# Side-chain swaps in a minibinder against a DNA ligase D phosphoesterase domain protein

The target was a DNA ligase D 3'-phosphoesterase domain-containing protein from Actinomycetes.

Target sequence: MTRGGGGREEIGVALGTTTPRESTAPRPGPAFVLHEHRKPRHHFDLRLEQAGVLRSWAVPRGMPVRPGENRLAIAVPDHDLDHLTYQDADKSIHDIGTWTGEDRTDRRFVFTLHGRDTDRRYALIRTPAGWLLHLMADQSTR

Starting binder: MSFIEEMLEQLDAMEEFLIARLRDARRRGGSGEEARREARRLRQALRNVRAWKRELRRALEREFQ

Modelled complex:
């Protein structure tokens, strides 16, 4: 028994040849997930899809909620993309969507999270102890 | 509460998180190179947090002297 087509990438054949065909499905924008995790100690994990992996930061006090607020974050190992939708008894999806980047250096990364209900613009800023996660004060959706 | 005091609270929370995560990594320490690499990273992060807390405490004390 053979299953038919894939996930709605039923693209017509290439003209005039029998070349092996690779999927050309459009890629959505880079994804993010914000996990809430209760172990080993309650924290949040911010994960941003980049270069085929989920670049991840743990944020023990959770994301900043007021404009101008800061939270300490620490980079943690990358995850594969399957982790975007991962959940268990101790880890849940707090928010999920796509992100767009603006300014990026080794010491500063500005990005916007396009979550379920709101867009919020952040910066990750290098510190002696890891990163400072900053909710931008002026946030007209840029 | 001052910015320094707020940052010290955040560093306390980060320190507790790193200690807990390091304890977990050590429990699995016989499991391989990735676990050992993570433990080394966590130890360095913990040293950095503790050093920054010391700097901020000194700065706070200078404000009151």
């Amino acid at each position: 028994m053979t299953r038919g087509g894939g996930g709605r990438e039923e693209i017509g054949v290439a003209l005039g040849t029998t070349t092996p065909r690779e999927s050309t499905a459009p890629r959505p924008g880079p994804a993010f997930v914000l996990h809430e995790h209760r172990k080993p100690r309650h924290h949040f994990d911010l994960r941003l899809e980049q270069a085929g992996v989920l670049r991840s930061w743990a944020v023990p006090r959770g994301m900043p909620v007021r404009p101008g607020e800061n939270r300490l974050a620490i980079a943690v190992p990358d995850h594969d993309l399957d982790h975007l939708t991962y959940q268990d008894a101790d880890k849940s999806i707090h928010d999920i969507g796509t992100w767009t980047g603006e300014d990026r250096t080794d010491r500063r990364f500005v990005f916007t999270l396009h979550g379920r209900d709101t867009d919020r613009r952040y910066a990750l800023i290098r510190t002696p102890a890891g990163w400072l996660l900053h909710l931008m004060a002026d946030q007209s959706t840029r | 509460m001052s910015f320094i005091e707020e940052m010290l609270e955040q560093l306390d929370a980060m320190e507790e998180f790193l200690i807990a995560r390091l304890r977990d990594a050590r429990r699995r320490g016989g499991s391989g190179e990735e676990a050992r690499r993570e433990a080394r990273r966590l130890r360095q992060a913990l040293r950095n947090v503790r050093a920054w807390k010391r700097e901020l405490r000194r700065a706070l004390e200078r404000e009151f002297q």

Every structure and every effect on binding described here was predicted by computation, not measured.

## The L72 strand, the R41 loop and the P128 loop

The first variant was M14→G + A20→G, in binder helix 1. M14 had nestled among target P60, L72, A73 and I74, and A20 had rested on target P40. Predicted binding was weaker than for the starting design, which remained the current lead. The glycines only brushed the target. Lost hydrophobic packing and a floppier helix were plausible causes, though neither swap was isolated.

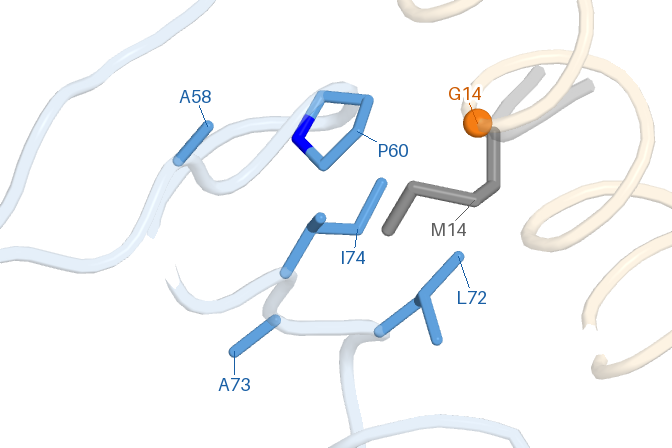
M14→G, with the old side chain in gray, the new residue in orange, and target A58, P60, L72, A73 and I74 in blue. Throughout, dashed lines are the polar contacts of just the one model drawn; some don't hold up in repeat predictions, and the text doesn't count them.

E16→F replaced a helix 1 glutamate that lay against target R41 and formed a salt bridge with it. The variant came out far behind in the prediction. Phenylalanine still leaned on the arginine but could not pair with its charge, which suggested that contact alone was insufficient. Binder Q10 also lost its hydrogen bond to the backbone of target L72.

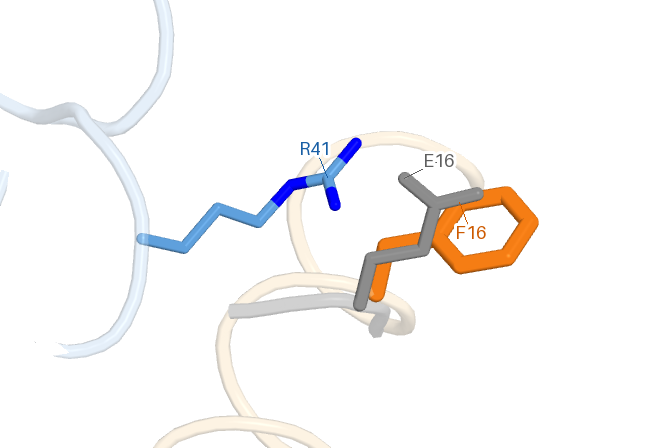
E16→F beside target R41.

In helix 2, N48→I changed a residue that only grazed the target loop at P128 and A129. Predicted binding was much weaker. Isoleucine actually sat more closely against both residues, so the contacts did not explain the loss.

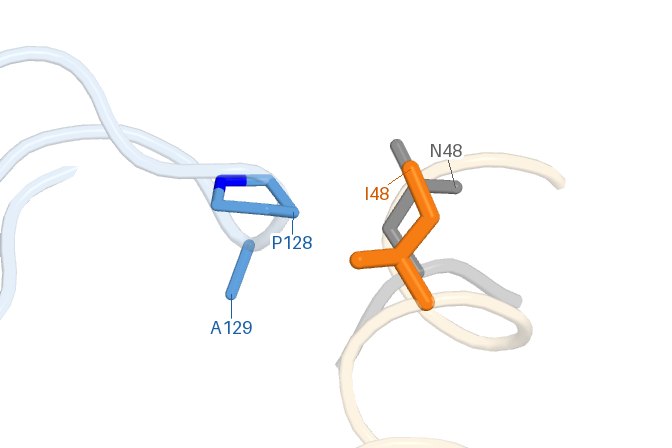
N48→I beside target P128 and A129.

N48→Y put an aromatic ring in place of the same lightly engaged asparagine. This too fell far behind in the prediction. Tyrosine lay against target A129. With both larger, more hydrophobic replacements faring badly, the position may have preferred a small polar side chain.

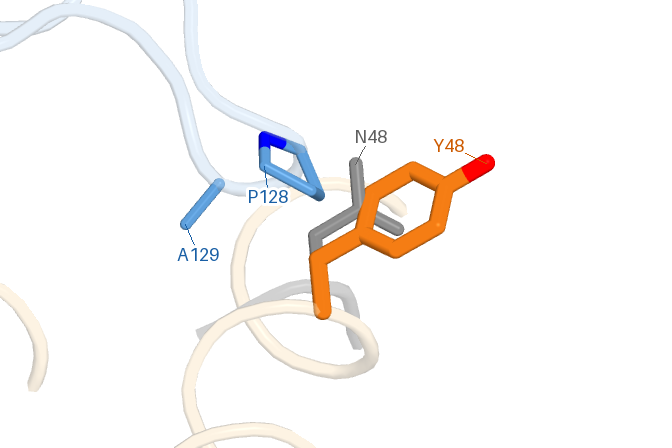
N48→Y with target P128 and A129.

E16→Q + L18→T altered both the salt-bridge partner of target R41 and a helix 1 leucine that skimmed target I74. The pair gave much weaker predicted binding. Glutamine stayed against R41 without the bridge, threonine still skimmed I74, and binder R21 came away from target V76. Either swap could have been responsible.

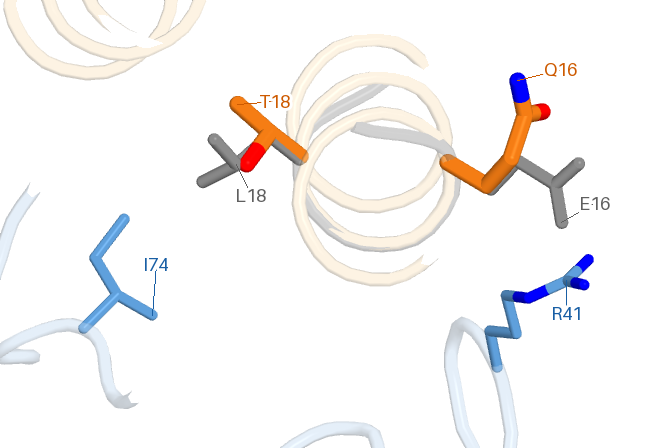
E16→Q + L18→T with target R41 and I74.

L18→T was then made alone, at the fringe of target I74. It sufficed to put the design far behind in the prediction. Threonine held no lasting target contact, and binder R21 again left target V76. Being polar and β-branched, threonine may have unsettled the binder's own helix. The preceding pair therefore said little about glutamine at position 16.

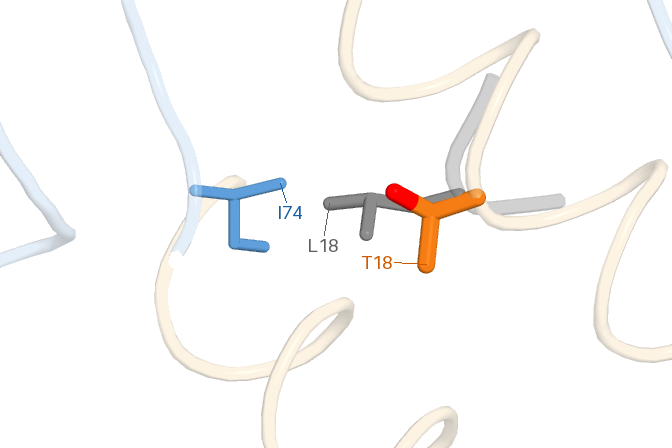
L18→T near target I74.

## Along helix 1 and across to helix 2

L11→P + D24→T replaced helix 1 residues that rested on target L72 and P40, respectively. Predicted binding dropped sharply. The complex could not be modelled reliably, leaving no new contacts to interpret. Proline lacks the backbone NH that a helix uses for hydrogen bonding, so it was the likelier culprit, although it was not tested alone.

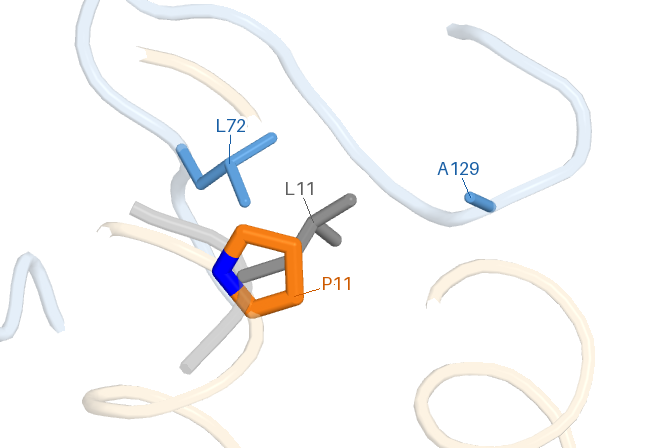
L11→P with target L72 and A129.

R21→Q shortened a helix 1 side chain that reached target V76. The variant came out behind in the prediction. Glutamine settled against target P40 instead, which suggested that arginine's reach to the V76 loop was useful in this setting.

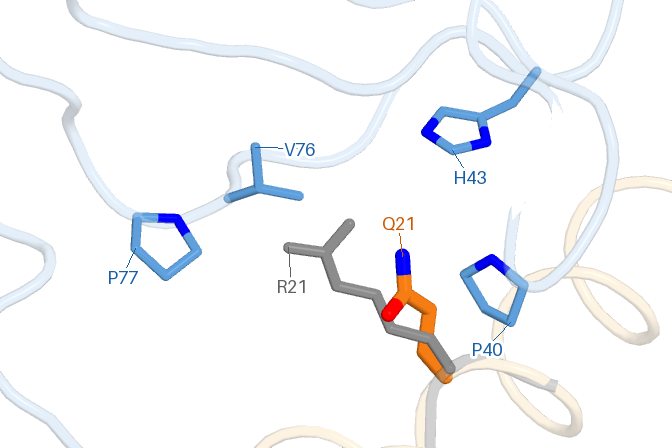
R21→Q among target P40, H43, V76 and P77.

A20→G + W52→L changed the alanine on target P40 and a helix 2 tryptophan that spanned target L72, T127, P128 and A129. Predicted binding was weaker. Glycine kept only a faint contact with P40, and leucine with A129. Leucine was probably too small to cover the surface under the indole ring, but the glycine may also have contributed.

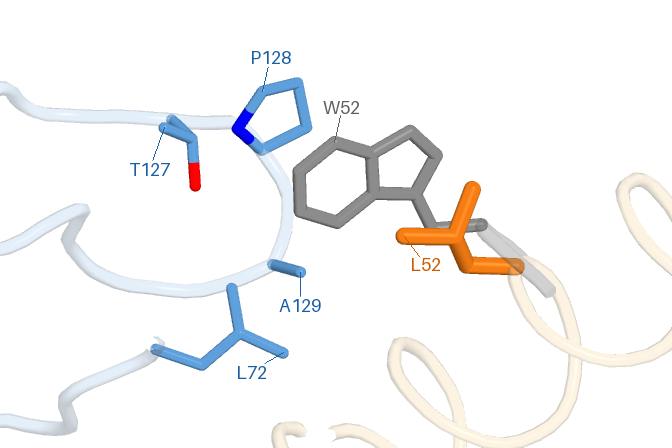
W52→L with target L72, T127, P128 and A129.

E16→I + N48→H exchanged the glutamate paired with target R41 and the asparagine bordering target P128 and A129. The prediction placed this variant far behind the current lead. Isoleucine touched R41 with no salt bridge, while histidine remained at the margin of the loop. Both positions had been sensitive to single swaps, so the loss could not be assigned to either.

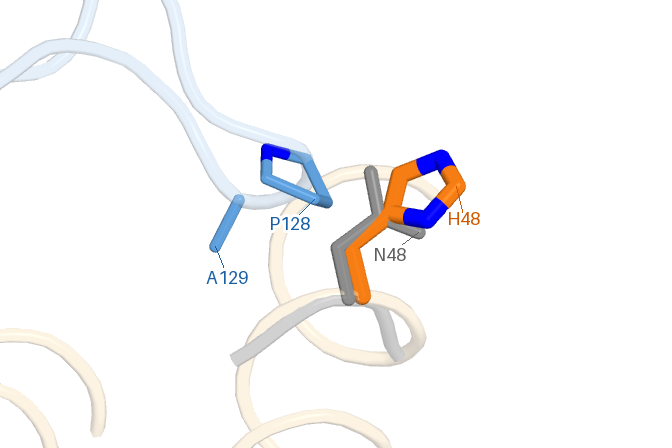
N48→H near target P128 and A129.

E16→G removed the side chain facing target R41 altogether. Again, predicted binding was much weaker. Glycine hardly reached the arginine and may also have loosened the helix. Every replacement at position 16 had lost the salt bridge, making the missing negative charge the simplest shared explanation.

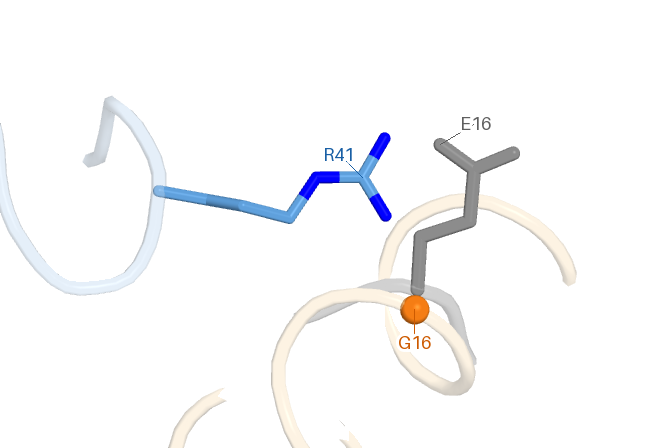
E16→G opposite target R41.

## Around target R61, R71 and P40

E9→I + D24→A replaced two acidic residues of helix 1: E9 had glanced off target R61, and D24 had lain against target P40. The variant came out ahead in the prediction and became the current lead, carrying both swaps forward. Each new residue made only light contact with the same neighbor, so the contacts offered no clear reason. Alanine favors a helix more than aspartate does, which may have helped, but neither swap could be credited separately.

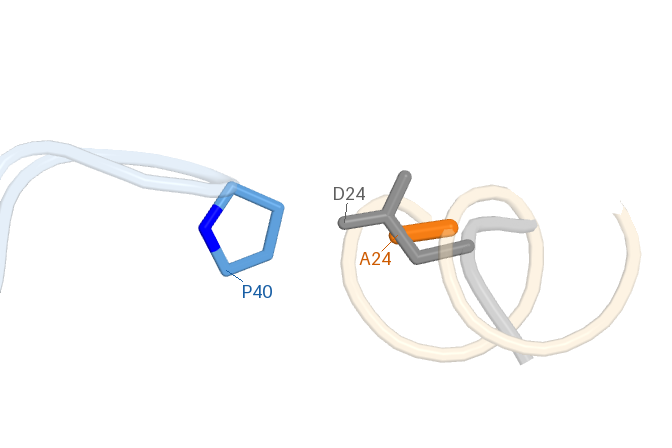
D24→A beside target P40.

Q10→N + R21→E came next. In the current lead, binder Q10 touched target R61, R71 and L72 and hydrogen-bonded to the backbone of N70 and L72, while binder R21 met target P40 and V76. Predicted binding was essentially unchanged, and the swaps were not kept. Asparagine gave up the L72 backbone bond and formed a hydrogen bond to R61, and glutamate retained only P40. Binder E6 gained hydrogen bonds to target N70, whereas binder L18 lost its hold on target I74. Gains in one region may have offset losses in the other.

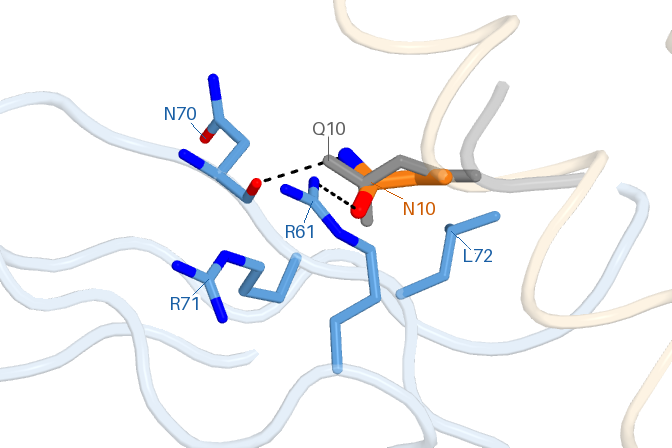
Q10→N with target R61, N70, R71 and L72.

R21→Q was repeated on the current lead, where the arginine spanned target P40 and V76. This time it came out far behind in the prediction. Glutamine kept P40 and missed V76, while binder A24 drew closer to P40. Losing V76 was a plausible cause, provided that something had compensated for the same loss in Q10→N + R21→E.

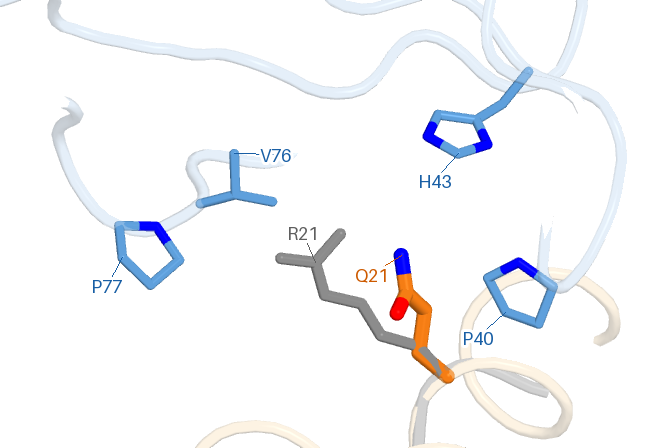
R21→Q with target P40, H43, V76 and P77.

Q10→E placed a negative charge where glutamine had touched target R61 and R71 and bonded to the backbone of N70 and L72. Predicted binding was stronger, and this variant became the current lead. Glutamate formed salt bridges with both arginines and kept the L72 backbone bond, though not the one to N70. It probably gained by matching the local positive charge with almost no change in shape.

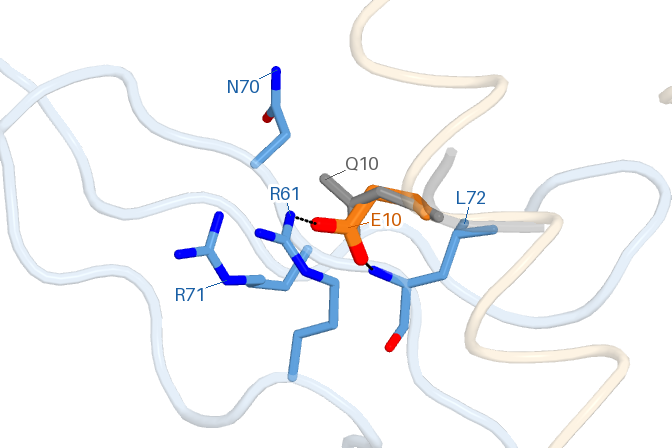
Q10→E among target R61, N70, R71 and L72.

L11→I exchanged the leucine resting on target L72 for its β-branched isomer. The prediction put it about level with the current lead, which kept its leucine. Isoleucine scarcely reached L72, and binder M7 and N48 lost their packing against target L72 and A129, respectively. Binder W52 and V49 picked up contacts with those same residues, which may have balanced the change.

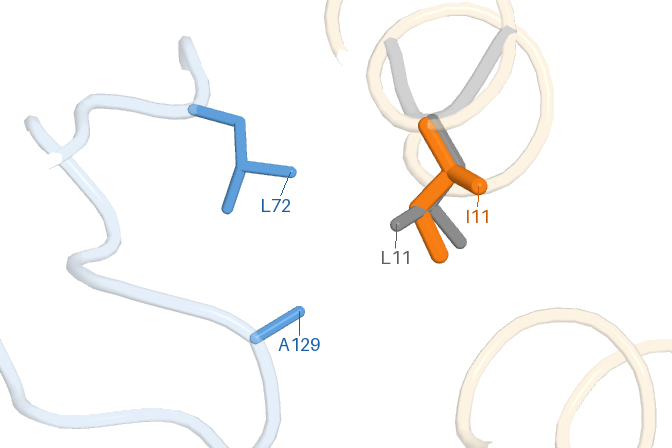
L11→I near target L72 and A129.

## The interface as a whole

The best design overall was E9→I + Q10→E + D24→A, with a confidently modelled interface and stronger predicted binding than the start.

Final binder: MSFIEEMLIELDAMEEFLIARLRAARRRGGSGEEARREARRLRQALRNVRAWKRELRRALEREFQ

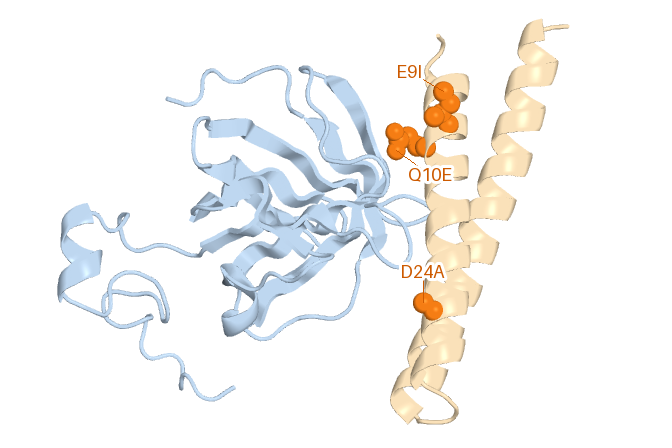
The final complex, with the target in pale blue, the binder in pale orange, and the side chains changed from the start as orange spheres.

The predictions favored a helix with a hydrophobic center and acidic side chains placed against the target's arginines. Binder E16 paired with target R41, and binder E10 with target R61 and R71, and single swaps supported both. Placement seemed to matter more than total charge, since the acids at binder positions 9 and 24 could together give way to nonpolar residues.

In the modelled center, binder M7, L11 and M14 gathered around target L72, L18 met target I74, and F17 covered target H43, A58 and P60. M7 and F17 were never varied. At the edges, the favored binder had small alanines at 20 and 24 against target P40, a long R21 reaching target V76, and a broad W52 with a small polar N48 along the target's T127–A129 loop. The binder's own R41, also untested, hydrogen-bonded to the backbone of target A75.

The predictions argued against an uncharged residue at binder position 16, threonine at 18, glutamine at 21, and bulkier hydrophobic residues at 48. Every variant that put glycine or proline into helix 1 also had weaker predicted binding.